# Fitting a nanobody to a cupin domain

The site on this (S)-ureidoglycine aminohydrolase cupin domain-containing protein from Pseudomonadota posed a mixed chemical problem. Aromatic and aliphatic side chains lay among acids and arginines, so a binder had to cover greasy surface without stranding charges away from water.

Target sequence: MRRYRKDEPLDDLEHWPFDNKASDYVIVQGDPVASGRIDYVSPDGTARLGVWRCTEGVFDCNELGDELQTILQGRLILTLEGQAPIECIPGESIFTRKGQRVRWDIRETVVKLFHTSNLDVRA

Starting nanobody sequence: EVQVVESGGGLVQPGGSLRLSCAASGFTSPPLRILMGWYRQAPGNQHERVAIINGLLDADYPDSVKGRFTISRDNAKNTGYLQMNSLKSEDTAVYYCATIELKGPTGHKEYWGQGTQVTVSS

This is the structural model for those sequences.
Amino acid sequence: MRRYRKDEPLDDLEHWPFDNKASDYVIVQGDPVASGRIDYVSPDGTARLGVWRCTEGVFDCNELGDELQTILQGRLILTLEGQAPIECIPGESIFTRKGQRVRWDIRETVVKLFHTSNLDVRA
Amino acid sequence: EVQVVESGGGLVQPGGSLRLSCAASGFTSPPLRILMGWYRQAPGNQHERVAIINGLLDADYPDSVKGRFTISRDNAKNTGYLQMNSLKSEDTAVYYCATIELKGPTGHKEYWGQGTQVTVSS
């Protein structure tokens, strides 16, 4: 059993550059810096869970899995291509689907808990 | 630099056993962020995953090998193993160890060995 807190310890995060080819990251504004920690991976590799932190900035990316994300700290605006933006604050959860293209507008450094499923894991 | 090297392939009769080893080195990520898998390819076919194991030692198998193949790993040595029992002629293939380094909520990087031949024939 593992508990996650609003003030989750962040001193063990790894830098996660915006260079995953399938995610097709496009930096729109600023210089956001992402880092995170993976705390669980399913036996077949199709699901993972952890903590993600990202500093202020705006970027677009493809969603490669179905992701439930709970905002622990900060503030962001999410825009699914072709839809109205959604502001997200601590205590709220957002669900994004595999195949969606999403704009991430980080207004205050965000910390999120994430659980991603339906990932393709092909060596 | 990440390196993945397989060993233990060979010729065996139907019903026999082989144990493959996978030595992985050069990772900076802890074992929890690394998946190890065994894949095989016969001539004219695509790669088929036959086993995968996470850093908590939970494993998954397709029906074609379930009950006959067992994957394991030693996180301290960064070494994986595939025990293959009750081998059949249709198990004949080149077997590849692959390691999958997880980098983010969705991203990953794959590292493949060069393969080791397994031949099951009378």

All structures and binding outcomes here came from computation, not measurement. Numbering runs sequentially along each chain, rather than by an antibody scheme. Each variant was built on the current lead, initially the starting nanobody.

## 1. Position 32

The first swap was leucine 32 to tryptophan, in CDR1, where the leucine rested against target Asp39. It was predicted to diminish binding and was dropped. The indole only grazed target Ile38, and binder Leu56 lost target Tyr40, suggesting that the bulky ring fitted poorly.

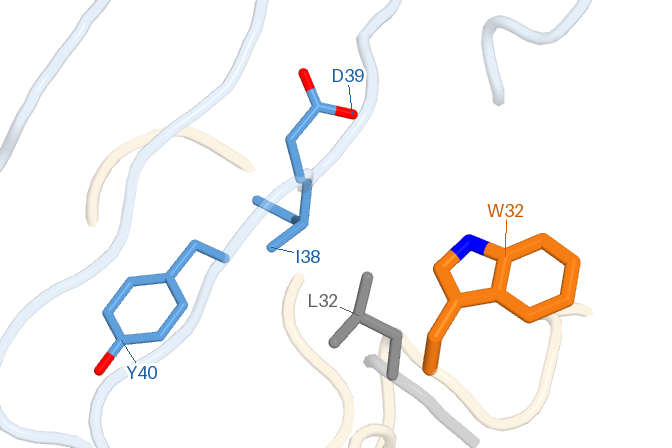
Leucine 32 (gray) to tryptophan (orange), with target Ile38, Asp39 and Tyr40 (blue). Each close-up shows one of several predicted models, with close polar atoms joined by dashes; the text counts only contacts that most of the models share.

## 2. Position 58

In CDR2, aspartate 58 to glutamate lengthened a side chain lying against target Pro43. Predicted binding rose, making this the current lead. Glu58 kept that contact and hydrogen-bonded to target Tyr40, while binder Arg33 and Asn54 gained target Arg37 and Pro43, respectively. The extra methylene probably gave useful reach.

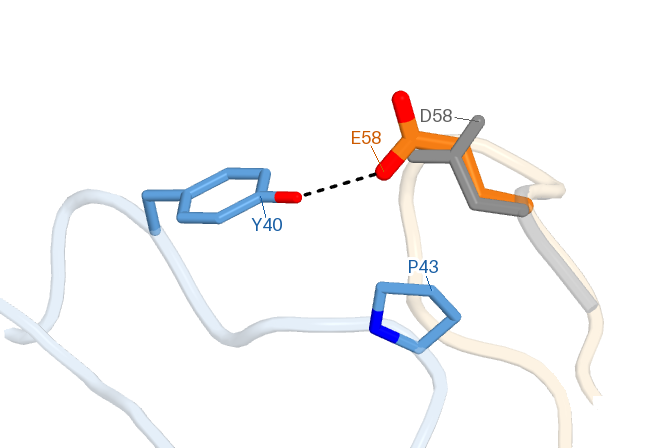
Aspartate 58 to glutamate, beside target Tyr40 and Pro43.

## 3. Position 104

Glycine 104 to glutamine added a side chain where the CDR3 backbone hydrogen-bonded to target Arg48. This was predicted to diminish binding sharply and was discarded. Gln104 met target Trp16, and Arg48 bonded instead to the backbones of binder residues 103 and 105. The loop apparently had to rearrange to make room.

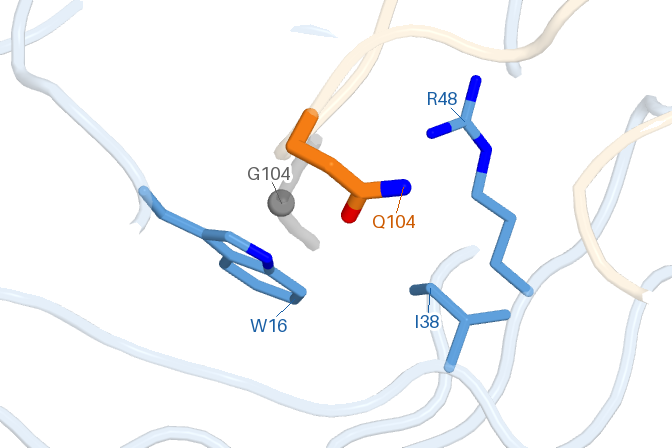
Glycine 104 to glutamine, with target Trp16, Ile38 and Arg48.

## 4. Positions 103 and 110

This CDR3 variant combined lysine 103 to asparagine with glutamate 110 to phenylalanine. On the target, the lysine had salt-bridged Glu14 and touched Trp16, while the glutamate lay against Arg122. The pair was predicted to boost binding and became the current lead. Asn103 made only glancing contacts, but Phe110 spread across target Val121, Arg122 and Ala123, and binder His108 bonded to the Arg122 backbone. Covering this tail plausibly outweighed the lost salt bridge, though neither swap was tested alone.

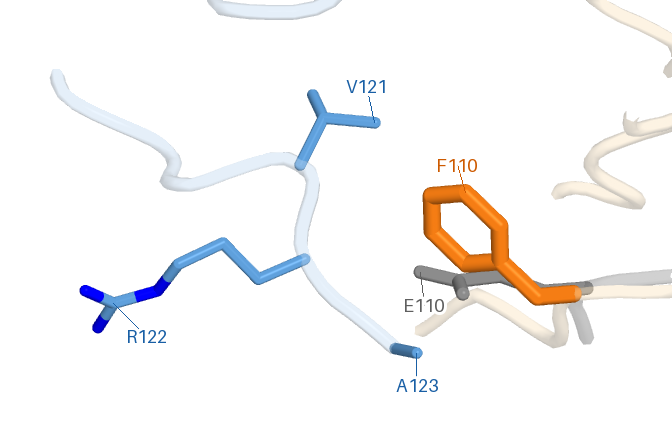
Glutamate 110 to phenylalanine, with target Val121, Arg122 and Ala123.

## 5. Positions 29 and 103

Serine 29 to arginine, in CDR1, accompanied asparagine 103 to glycine. The serine had brushed target Glu14, and the asparagine target Trp16, Asp19, Asn20 and Arg48. Computed binding diminished, so the lead stood. Arg29 formed a salt bridge with Glu14, but Gly103 held no steady contact and binder Leu102 lost target Ile38. A second consecutive glycine may have slackened CDR3.

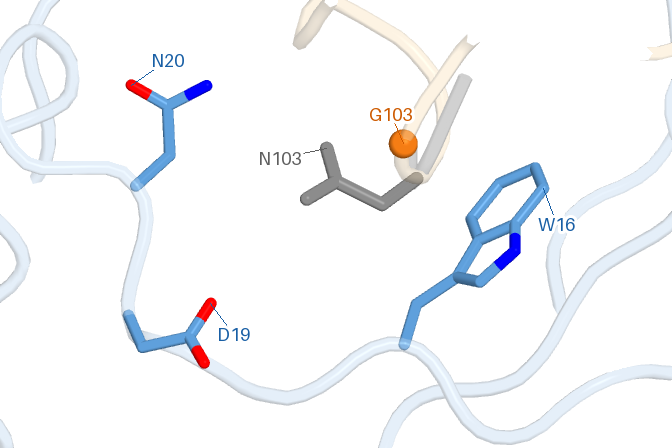
Asparagine 103 to glycine, near target Trp16, Asp19 and Asn20.

## 6. Positions 52 and 54

CDR2 received isoleucine 52 to tyrosine and asparagine 54 to serine. The isoleucine had touched target Asp44; the asparagine had met target Pro43 and hydrogen-bonded to the Val41 backbone. The variant was predicted to diminish binding and was set aside. Tyr52 bonded to the backbone of target Val121, but Ser54, perhaps too short, lost the Val41 bond.

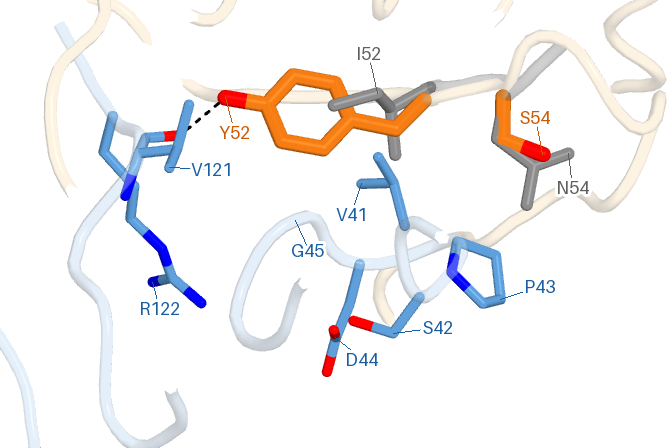
Isoleucine 52 to tyrosine and asparagine 54 to serine, with target Val41, Pro43, Asp44 and Val121.

## 7. Position 33

Arginine 33 to tyrosine replaced a CDR1 residue that salt-bridged target Glu14 and touched Ile38. Predicted binding was essentially unchanged, and the lead stayed. The ring lay against target Glu14, Trp16, Arg37 and Ile38 and hydrogen-bonded to the Ile38 backbone, apparently compensating for the charge pair.

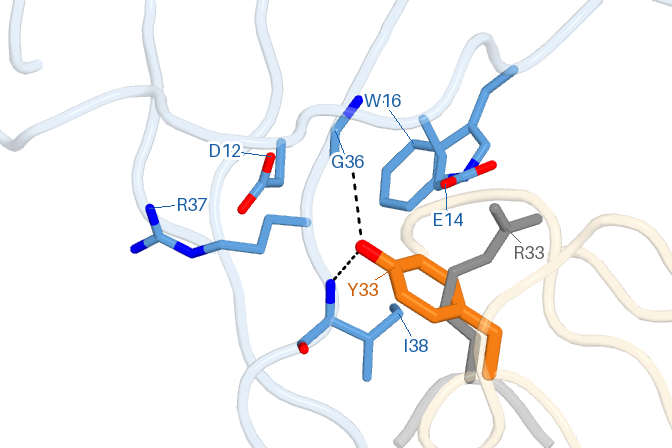
Arginine 33 to tyrosine, among target Glu14, Trp16, Arg37 and Ile38.

## 8. Position 106

Threonine 106 to asparagine altered a CDR3 contact with target Leu64 and Leu119. Modelled binding held level, so threonine remained. Asn106 kept Leu64 and hydrogen-bonded to target Glu63 and Glu67, but left Leu119. The new bonds may only have repaid the cost of shedding water.

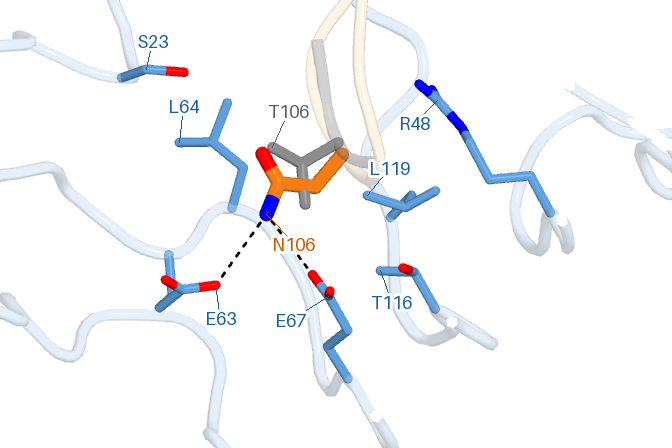
Threonine 106 to asparagine, with target Glu63, Leu64, Glu67 and Leu119.

## 9. Position 104

Glycine 104 to isoleucine put a branched side chain at the backbone contact with target Arg48. Predicted binding fell steeply, and glycine was retained. Ile104 touched target Glu14 and Trp16, but Arg48 again switched to the flanking binder residues, and several CDR1 contacts disappeared. With polar and greasy replacements both costly, glycine's size or backbone freedom probably mattered.

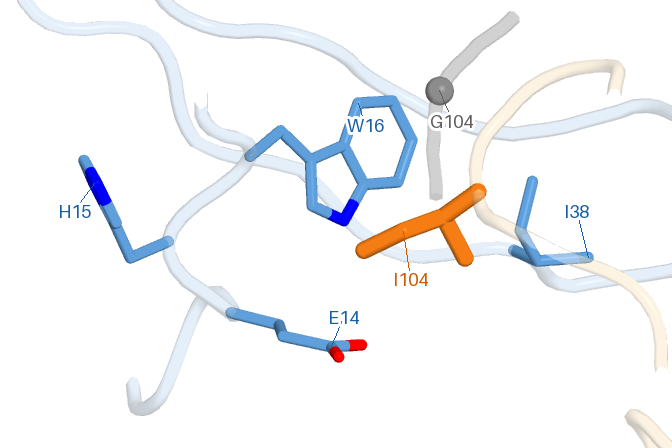
Glycine 104 to isoleucine, near target Glu14, Trp16 and Ile38.

## 10. Positions 52 and 107

Isoleucine 52 to lysine, against target Asp44, was paired with glycine 107 to tryptophan, at another CDR3 backbone bond to target Arg48. Together they were predicted to diminish binding, and neither was kept. Lys52 bonded to the backbones of target Asp44 and Arg122, while Trp107 retained Arg48 and touched target Asn20. However, binder Ile100 left target Val121 and binder His108 lost its Asn20 bond, possibly through crowding.

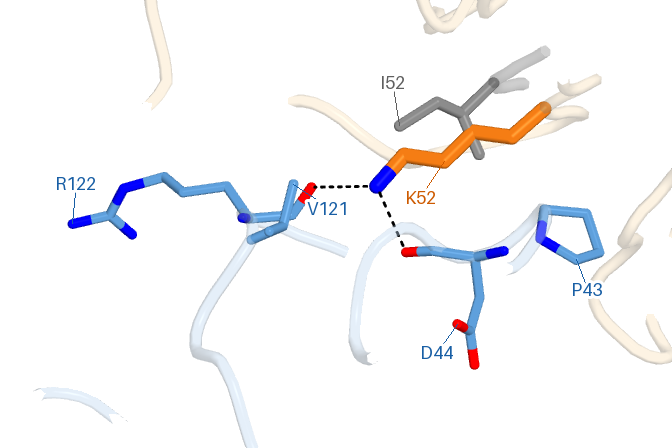
Isoleucine 52 to lysine, with target Pro43, Asp44, Val121 and Arg122.

## 11. Position 29

Serine 29 to arginine now came alone, at the glancing contact with target Glu14. It left predicted binding about the same and was not adopted. This time the arginine merely skimmed Glu14. Its neutrality pointed to Gly103 as the likelier liability in variant 5.

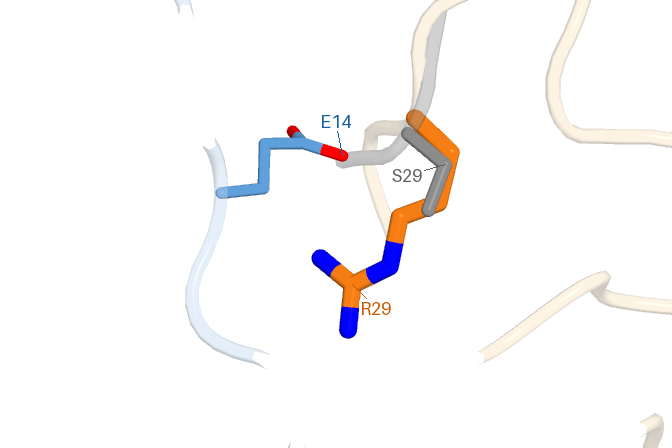
Serine 29 to arginine, beside target Glu14.

## 12. Position 28

Threonine 28 to serine trimmed a CDR1 residue that scarcely reached target Glu14. No appreciable change in binding was predicted, and the lead held. Ser28 had no persistent partner, as suited a peripheral position.

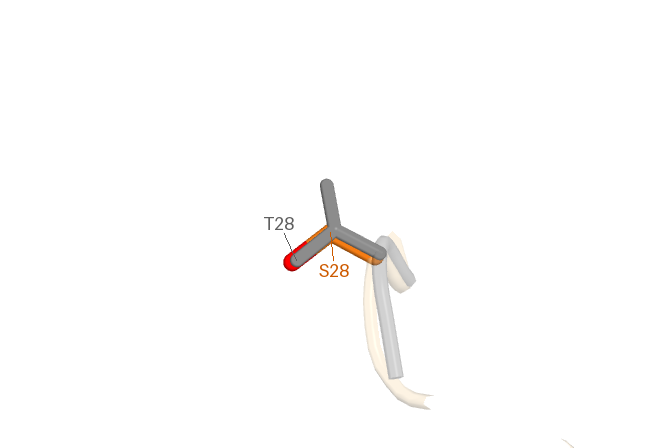
Threonine 28 to serine, with no target residue near enough to draw.

## 13. Positions 33 and 54

Arginine 33 to leucine and asparagine 54 to tryptophan replaced the partners of target Glu14 and the Val41 backbone, respectively. The combination was predicted to diminish binding greatly and was dropped. No reliable binding geometry emerged, so contacts could not explain the result. An indole might be too large for the asparagine's place, but neither swap was isolated.

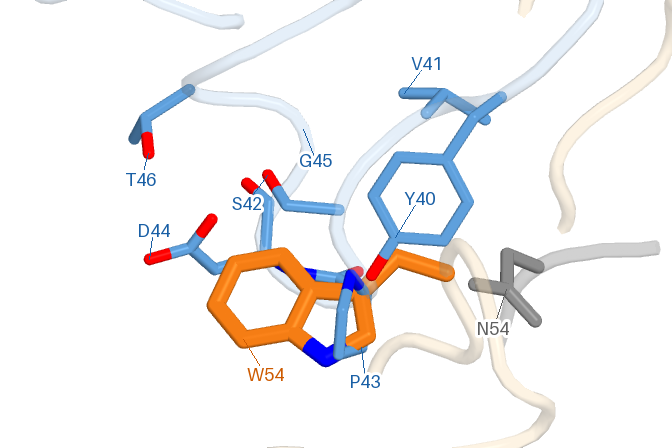
Asparagine 54 to tryptophan, laid onto the earlier lead's pose, with target Tyr40 through Thr46.

## 14. Positions 58 and 102

Glutamate 58 to leucine came with leucine 102 to glutamate. The original glutamate had engaged target Tyr40 and Pro43, while the CDR3 leucine nestled among target Ile38, Val41 and Arg48. Expected binding dropped severely, leaving the lead in place. The nanobody could not be positioned with confidence. Burying a carboxylate beside aliphatic residues was a plausible cost, though removing Glu58 may also have contributed.

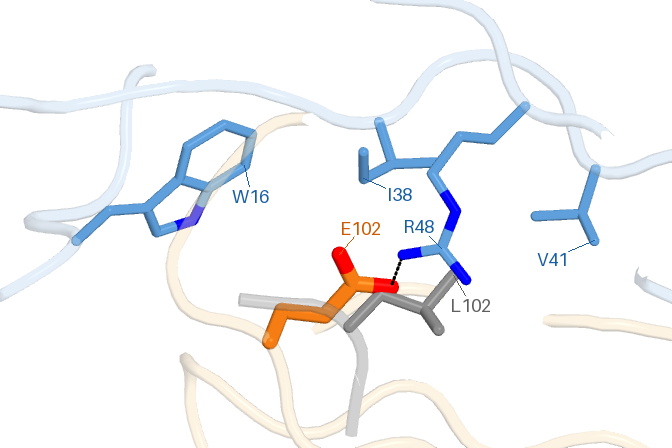
Leucine 102 to glutamate, with target Trp16, Ile38, Val41 and Arg48.

## 15. Positions 32 and 33

Leucine 32 to isoleucine was joined by arginine 33 to asparagine. In the current lead, the leucine only brushed target Ile38, Asp39 and Val41, while the arginine held target Glu14 and Ile38. These swaps were predicted to boost binding, and both were carried forward. Ile32 settled against Ile38 and Asp39, and binder Trp112 met target Ala123, although the Glu14 salt bridge and binder Glu58's hydrogen bond were lost. Isoleucine's branching may have suited the target strand, but the gain belonged to the pair.

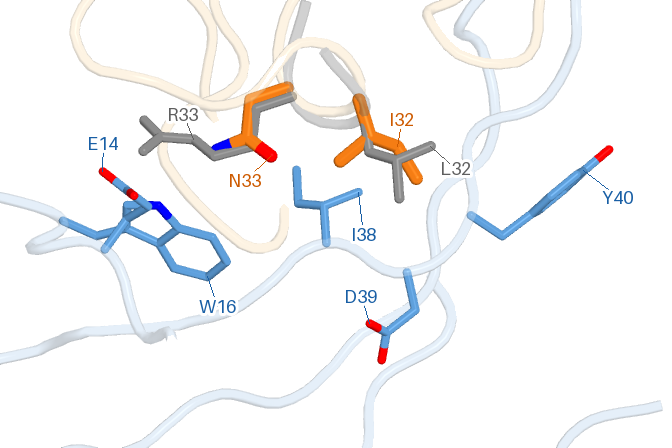
Leucine 32 to isoleucine and arginine 33 to asparagine, with target Glu14, Trp16, Ile38 and Asp39.

## 16. Position 58

Glutamate 58 to valine changed a residue now resting only on target Pro43. Binding was predicted to diminish, so glutamate stayed. Valine touched the same proline, leaving the loss unexplained by contacts.

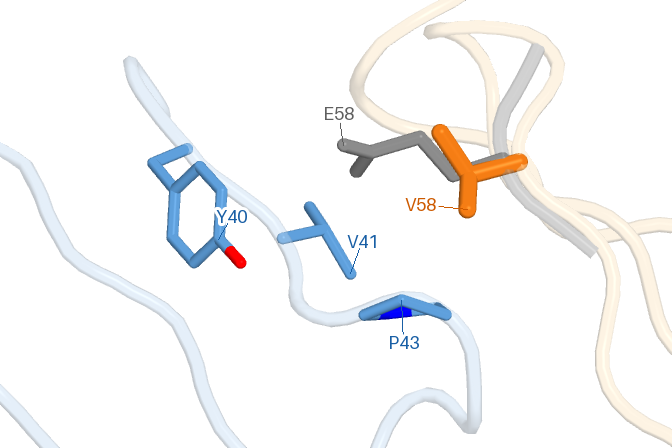
Glutamate 58 to valine, beside target Tyr40, Val41 and Pro43.

## 17. Positions 52 and 106

Isoleucine 52 to aspartate, against target Asp44, accompanied threonine 106 to tyrosine, against target Leu64 and Leu119. Predicted binding diminished markedly, and both were discarded. Tyr106 added a hydrogen bond to target Glu67, but the nanobody shifted and its Pro105 lost target Trp52. Repulsion between binder Asp52 and target Asp44, the tyrosine's bulk, or both could have been responsible.

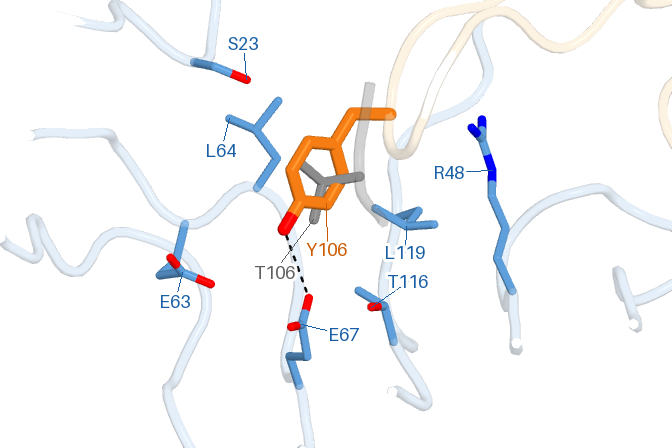
Threonine 106 to tyrosine, with target Arg48, Leu64, Glu67 and Leu119.

## What the target wants from a binder

Variant 15 was the best overall, with far better predicted binding than the start and a confidently modelled interface. It carried Ile32, Asn33, Glu58, Asn103 and Phe110.

Final sequence: EVQVVESGGGLVQPGGSLRLSCAASGFTSPPINILMGWYRQAPGNQHERVAIINGLLEADYPDSVKGRFTISRDNAKNTGYLQMNSLKSEDTAVYYCATIELNGPTGHKFYWGQGTQVTVSS

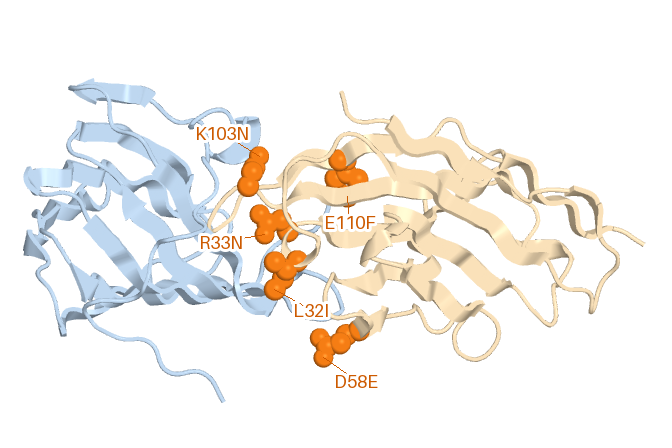
The final complex, with the target pale blue, the binder pale orange and side chains differing from the start as orange spheres.

The predictions favored a compact CDR3 with nonpolar contacts: Leu102 against target Ile38 and Val41, Pro105 among target Trp16, Trp52 and Phe114, and glycines 104 and 107 offering backbone bonds to target Arg48. Around it, they favored an aromatic residue at 110 on the target's tail and isoleucine at 32 on its strand, each introduced with a partner swap. In CDR2, the preferred set was Ile52, a hydrogen-bonding Asn54, and glutamate over aspartate or valine at 58.

Binder positions 28, 29 and 33 tolerated change, and salt bridges to target Glu14 appeared dispensable. The predictions argued most clearly against a side chain at 104, and also against tryptophan at 32. Paired swaps suggested, less certainly, avoiding acids at 52 and 102, glycine at 103 and bulk at 54 and 107.